The starting design is a nanobody (VHH) set against a periplasmic protein from Campylobacterota, or possibly one domain of that protein.

Target: MKLFATFIFLAFVSFASESSDNLRVQILEKIITEISVNKEIKVWSDNKNILNTLKSHNILNTTDNCEDASIIILQEQNNLLEECSSKTIFVLNYEMLSEIPKSFGALFWKKGRPNIVILKSRIKAQSIQVSNDLKPYLEEKIW

Starting design: DVQLVESGGGLVQPGGSLRLSCAASESPFSSTTKAWYRQGPGEQRELVAVILIDGSTKYADSVKGRFTISRDNAKNMVYLLMSNLRPEDTAVYYCNRLWHEPWGQGTQVTVSS

Modelled complex:
Amino acid sequence: MKLFATFIFLAFVSFASESSDNLRVQILEKIITEISVNKEIKVWSDNKNILNTLKSHNILNTTDNCEDASIIILQEQNNLLEECSSKTIFVLNYEMLSEIPKSFGALFWKKGRPNIVILKSRIKAQSIQVSNDLKPYLEEKIW
Amino acid sequence: DVQLVESGGGLVQPGGSLRLSCAASESPFSSTTKAWYRQGPGEQRELVAVILIDGSTKYADSVKGRFTISRDNAKNMVYLLMSNLRPEDTAVYYCNRLWHEPWGQGTQVTVSS
Repeated sequence: MKLFATFIFLAFVSFASESSDNLRVQILEKIITEISVNKEIKVWSDNKNILNTLKSHNILNTTDNCEDASIIILQEQNNLLEECSSKTIFVLNYEMLSEIPKSFGALFWKKGRPNIVILKSRIKAQSIQVSNDLKPYLEEKIW
Repeated sequence: DVQLVESGGGLVQPGGSLRLSCAASESPFSSTTKAWYRQGPGEQRELVAVILIDGSTKYADSVKGRFTISRDNAKNMVYLLMSNLRPEDTAVYYCNRLWHEPWGQGTQVTVSS
């Protein structure tokens, strides 16, 4: 797992101390803006606070349903509709990487620190390209 | 190690224009999303404009229609063209990779009659 030290690029819309979702969304925005999926990026999340904060920041195009999305940010495994299971999926819990084989990576907190995992074989299989900023978070397998 | 150096600031009258420049010292420059931020006196730093890896752009509502972000990958440059400047645009302007530290020294823009 990669530690928060490489997240020093995550300073700062400085009201992060006022909303924990604001920091998480900034990290998600960094991750999503640093990948290419060979189609227009349009994001949906089953977490309404994340979706609303993404709309407020207006860095990424968003949608209100998963069927119109190109990328899904998934908080809960049970919220993934069958018709959306073939989309590009990023998860907010490490254990979901195993439960959702199509998910290409995860953002989660461990001991108060954000952690990013991006699965090298899965991005290759799905033709997802990542920038140099994301290469430190590439992992060969789930542990 | 990427170093981004901002330049092109100065004193300008309301309604005027400036072009800010951001020079990167390393390649591949085009492989990351770039952004301009600004920080006014006594204010928190705010995102002004973003240019994504695919070339698409996004702007803060306060500058939309007046500012244009662009990049020249051959020269490892990012630009911010600021038009129809207002006193509230007075700030130190910073160029960086999106949500990245450390920050450069910035370039001061002052809009005053």

Numbering runs sequentially along each chain rather than by an antibody scheme. All structures here are predicted, and every effect on binding is computed from them, not measured.

The binder's CDR3 lies against a target helix bearing Q26, E29, K30 and T33, and reaches target I59 and D133. CDR1 meets target T33, E34, N132 and D133, while CDR2 touches target T33, E34, I59 and N61. Framework L47 also rests on target I59. Each design is built on and compared with the template, the best design so far.

## Design 1: L98S

Binder L98, in CDR3, packs against target T33 and I59, and its backbone hydrogen-bonds to target K30. What outcome does L98S have for complex formation?

Complex formation is predicted to be strongly disfavoured, and the template stays. No reliable pose emerges. Serine is probably too small and polar to cover the greasy surface of target I59.

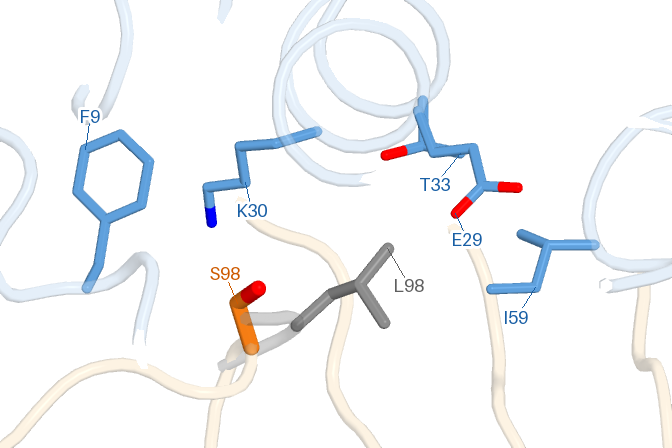
L98S, laid onto the template's pose, by target K30, T33 and I59, with the old side chain gray, the new one orange and target residues blue. Dashes in these pictures mark polar contacts in a single prediction; a bond that most other predictions lack is treated as absent in the text.

## Design 2: L98N

The same leucine, spanning target T33 and I59, becomes asparagine. How does this affect binding strength?

Predicted binding strength drops sharply, with no dependable pose, so the swap is discarded. Asparagine is near leucine in size, which suggests that the site needs hydrophobic character as well as bulk.

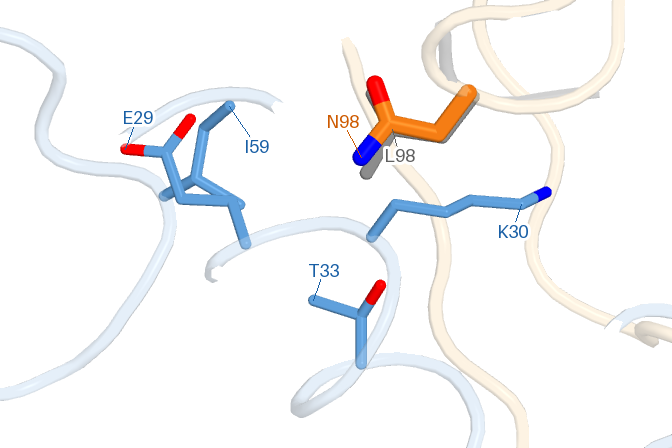
L98N, laid onto the template's pose, by target K30, T33 and I59.

## Design 3: I53T and E101S

Binder I53, in CDR2, leans on target E34, while CDR3's E101 only grazes target A11. In what direction, if any, do I53T and E101S move binding?

Steeply downward, by prediction, and neither is kept. The binder finds no convincing placement. Threonine may cover less of target E34 than isoleucine does, but the two swaps cannot be judged separately.

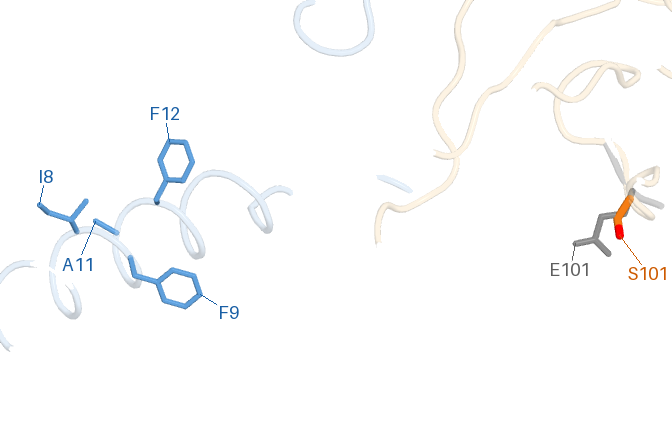
E101S near target F9, A11 and F12.

## Design 4: K58L

Binder K58, in CDR2, lies along target I59 and hydrogen-bonds to target N61. Is K58L affinity-enhancing, affinity-reducing or affinity-neutral?

Strongly affinity-reducing in the model, so lysine stays. The pose becomes uncertain. Lysine offers a long carbon stem and a polar tip, and leucine presumably falls short because it cannot make the hydrogen bond.

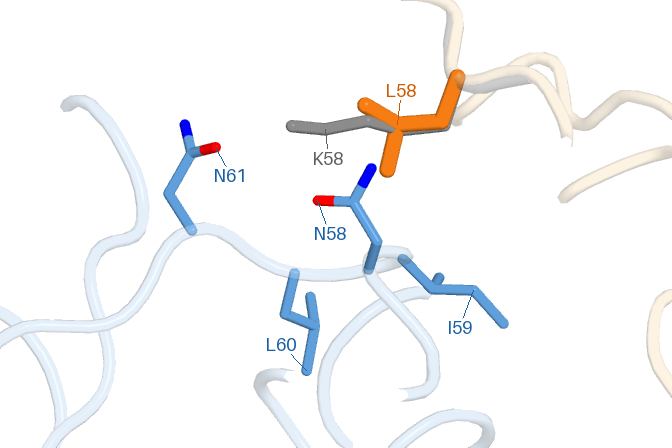
K58L, laid onto the template's pose, by target I59 and N61.

## Design 5: T32R

Binder T32, in CDR1, rests against target D133. Is T32R harmful or helpful?

Very harmful, the prediction suggests, and it is dropped. No trustworthy pose results. Although arginine could in principle pair with the nearby acids, it may be too large for this spot.

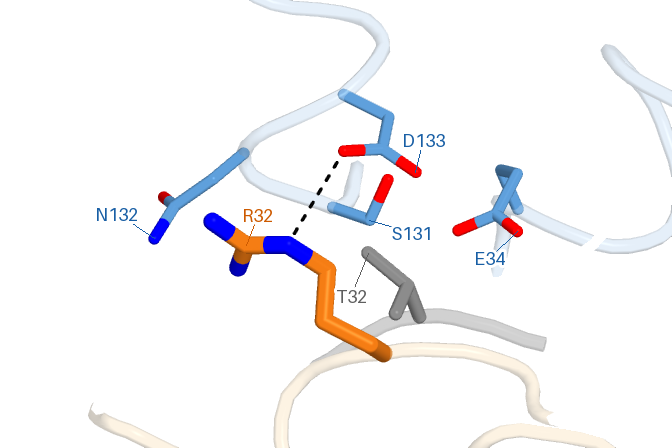
T32R beside target E34, N132 and D133.

## Design 6: S31N and K58E

Binder S31, in CDR1, hydrogen-bonds to target N132, and binder K58 contacts target I59 and N61. What do S31N and K58E mean for complex formation?

It is predicted to be heavily disfavoured, with no settled pose, and the template is unchanged. Since K58L alone is costly, losing the lysine is a plausible cause, though S31N may contribute.

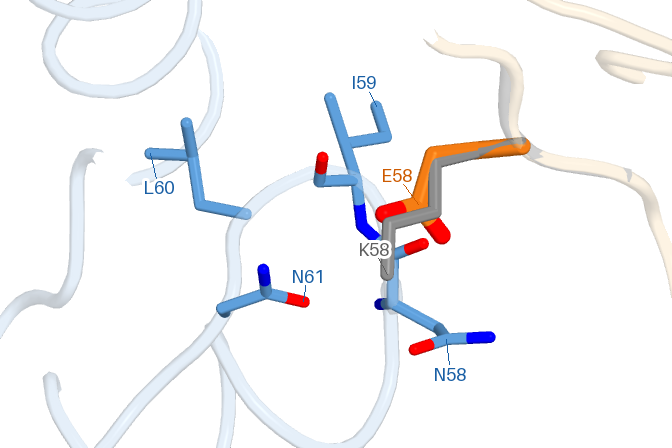
K58E, laid onto the template's pose, by target I59 and N61.

## Design 7: P28G

Binder P28, in CDR1, just brushes target N132. What impact does P28G have on binding strength?

Computed binding strength is essentially unaffected, and proline stays. Glycine brushes the same residue, and binder T33 gains packing against target T33. The proline ring seems to matter little at this edge.

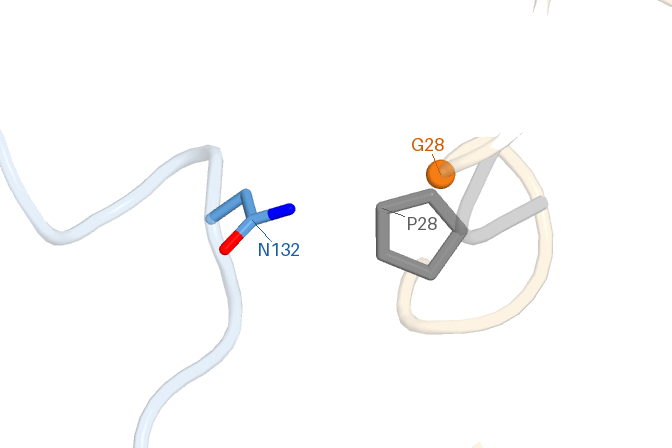
P28G near target N132.

## Design 8: D54N

Binder D54, in CDR2, has no lasting contact with the target. Which way, if at all, does D54N shift binding?

Upward, as modelled, and this design becomes the template. N54 makes no lasting contact either. Binder T33 gains packing on target T33, but it does so in design 7 without benefit. Removing a charge may help, though the contacts do not explain the gain.

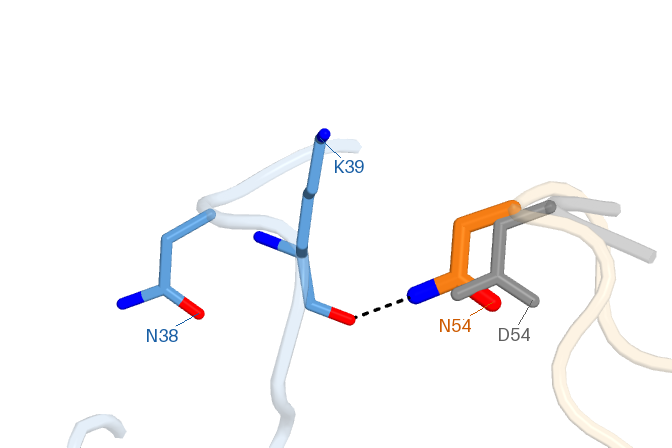
D54N with target N38 and K39.

## Design 9: L98F and W99Y

Binder L98 covers target T33 and I59. Its CDR3 neighbour W99 packs on target Q26 and I59 and hydrogen-bonds to target E29. Do L98F and W99Y together enhance affinity, reduce it or leave it alone?

The pair is predicted to be roughly affinity-neutral and is not adopted. F98 keeps all of leucine's contacts. Y99 keeps target Q26 and the bond to E29, trading I59 for K30. The swaps appear to preserve both roles: a hydrophobe, then a ring that donates a hydrogen bond.

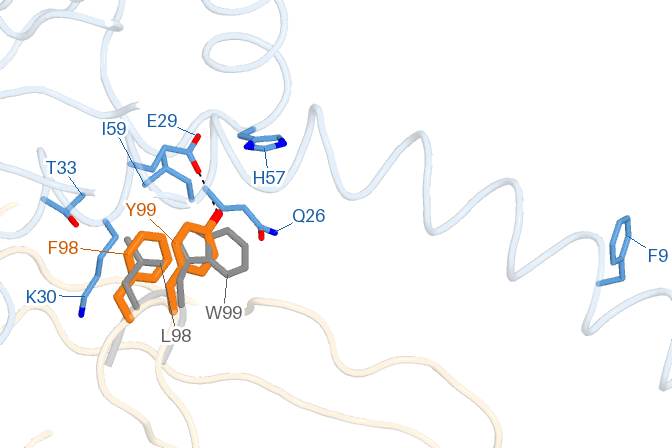
L98F and W99Y among target Q26, E29, K30, T33 and I59.

## Design 10: L98W and W99N

The same binder residues, which share target I59 and reach T33, Q26 and E29, now become tryptophan and asparagine. Does this help or harm?

It does great harm, by prediction, and both swaps are discarded. There is no credible pose. Tryptophan may crowd position 98, asparagine may leave too little packing at 99, or both.

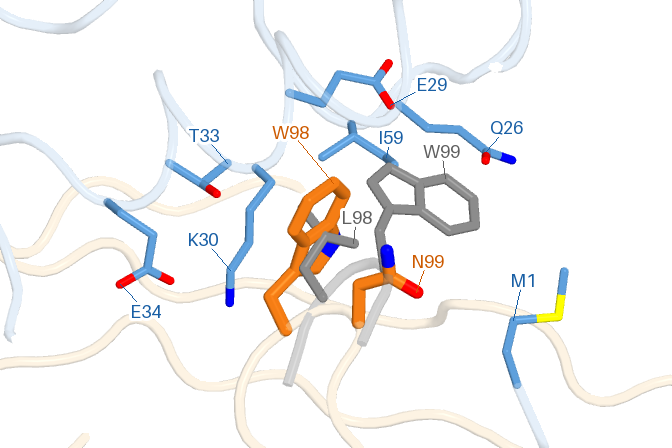
L98W and W99N by target Q26, E29, T33 and I59.

## Design 11: S31D

In the current template, binder S31 only skims target E34, S131 and N132. How does complex formation fare with S31D?

It is predicted to be favoured, and D31 joins the template. The aspartate packs on target S131 and hydrogen-bonds to the backbone of target N132, which may help seat CDR1.

Contacts also shift elsewhere. Binder T33 trades a hydrogen bond to target E34 for one to target T33, and binder V50 gains target I59. Binder L98 loses its packing on target T33, as does binder E101 on target A11.

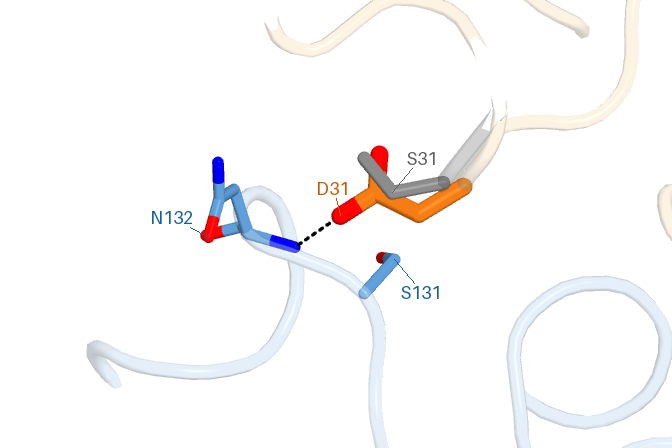
S31D beside target S131 and N132.

## Design 12: R97T

Binder R97, in CDR3, forms a salt bridge with target D133. What does R97T do to binding strength?

Expected binding strength falls steeply, no firm pose is found, and arginine stays. Threonine has neither the charge nor the reach for this bridge, which is probably an anchor of the interface.

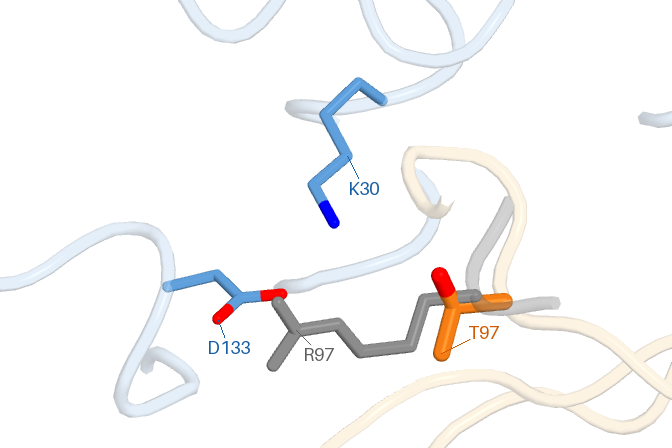
R97T with target K30 and D133.

## Design 13: W99Y and E101G

Binder W99 now packs on target F12, Q26 and I59 and hydrogen-bonds to E29. Binder E101 lightly touches target L10, A11 and F12. In what direction, if any, do W99Y and E101G take binding?

Upward, in the prediction, and both enter the template. Y99 retains the bond to target E29, packs on L10, V13, Q26 and K30, and forms a backbone-to-backbone hydrogen bond with A11. G101 merely grazes target F9 and A11. In the binder framework, Y37 gains packing on target V13, and Q44 touches and hydrogen-bonds to target S14.

The smaller side chains may let the target's N-terminal stretch settle against the binder. Neither swap is tested alone, so the credit goes to the pair.

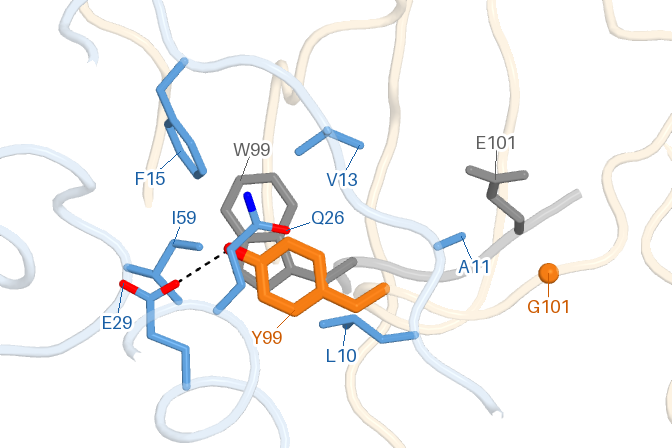
W99Y and E101G with target L10, A11, V13, Q26 and E29.

## Design 14: D31E

Binder D31 packs on target S131 and hydrogen-bonds to the backbone of target N132. Is D31E enhancing, reducing or neutral for affinity?

Affinity-enhancing, as computed, and E31 is carried forward. Yet it only brushes target E34 and S131, and binder Q44 loses its packing on target S14. The contacts do not account for the gain, and aspartate's hydrogen bond appears dispensable.

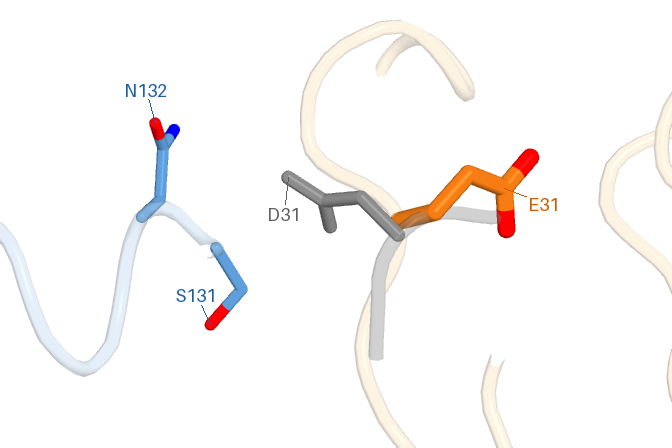
D31E near target S131 and N132.

## Design 15: T32G

Binder T32 now sits against both target E34 and D133. Is T32G helpful or harmful?

Neither, going by the prediction, so threonine stays. G32 scarcely reaches target E34, and binder T33 loses a hydrogen bond to that residue. Taken with T32R, this suggests that position 32 tolerates losing bulk better than gaining it.

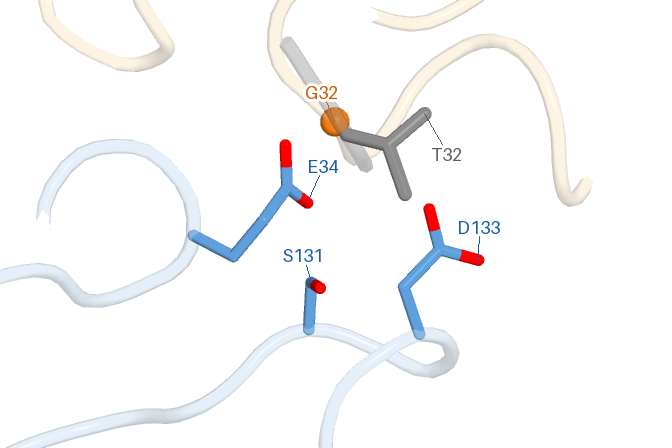
T32G by target E34 and D133.

## Design 16: T33R and G101T

Binder T33, in CDR1, packs on target T33, hydrogen-bonds to its backbone, and bonds to target E34 through both backbone and side chain. Binder G101 grazes target F9 and A11. What follows for complex formation from T33R and G101T?

It is predicted to be severely disfavoured, with no reliable pose, and neither swap is kept. Arginine could disrupt the close bonding at position 33, and threonine could crowd the target's N-terminal stretch. Their effects cannot be separated.

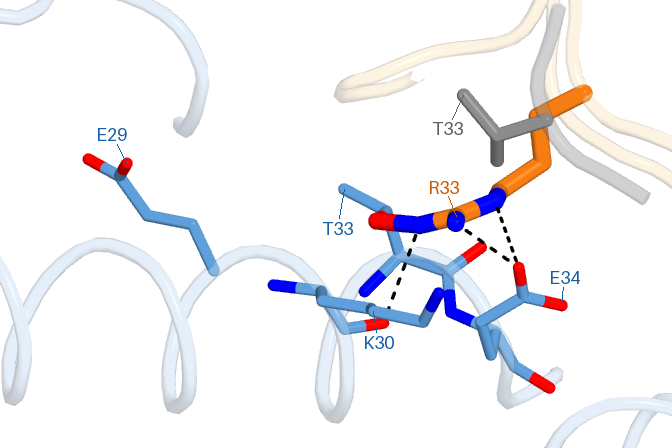
T33R against target K30, T33 and E34.

## Design 17: T33S and I53M

Binder T33 holds target T33 and E34, and binder I53 also packs on E34. How do T33S and I53M affect binding strength?

Predicted binding strength decreases, and the template stands. M53 still packs on target E34. S33 keeps the hydrogen bonds that involve a backbone, but loses the packing on target T33 and the side-chain bond to E34. The missing methyl group may matter, although methionine's greater flexibility could also be responsible.

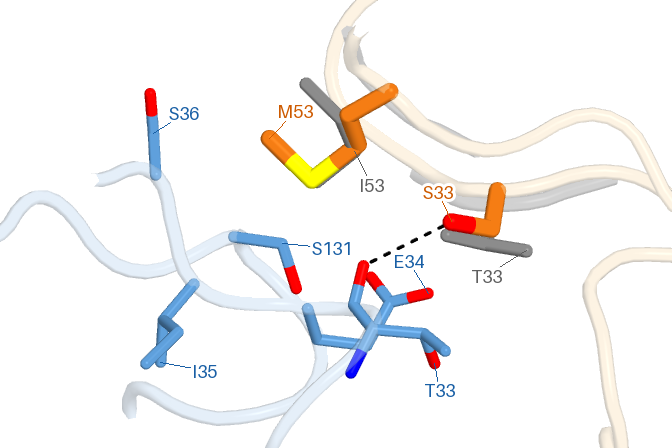
T33S and I53M beside target T33, E34 and S36.

## What the target wants

The best design overall is design 14, carrying S31E, D54N, W99Y and E101G. It is predicted to bind far better than the start, with a confidently modelled interface.

Final design: DVQLVESGGGLVQPGGSLRLSCAASESPFSETTKAWYRQGPGEQRELVAVILINGSTKYADSVKGRFTISRDNAKNMVYLLMSNLRPEDTAVYYCNRLYHGPWGQGTQVTVSS

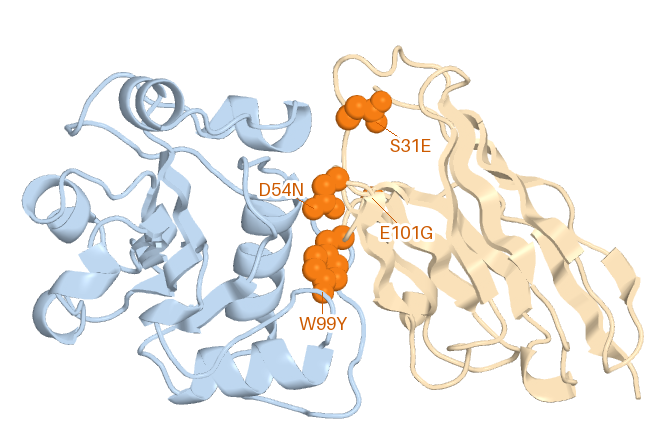
The final complex, with the target pale blue, the binder pale orange and the side chains that differ from the start as orange spheres.

The predictions favour three binder anchors: arginine at 97 for target D133, a hydrophobe at 98 over target T33 and I59, and lysine at 58 for target I59 and N61. Position 99 suits an aromatic ring that donates a hydrogen bond to target E29. Tyrosine there, paired with glycine at 101, accompanies added contact with target A11, V13 and S14.

Around target T33 and E34, the models favour keeping binder T33 and I53, although these are only changed in paired swaps. They also prefer an acid at 31, glutamate most of all, and asparagine over aspartate at 54, for reasons the contacts leave unclear.

The predictions argue against small polar residues at 98, arginine at 32, and giving up the long, positively charged side chains at 58 and 97.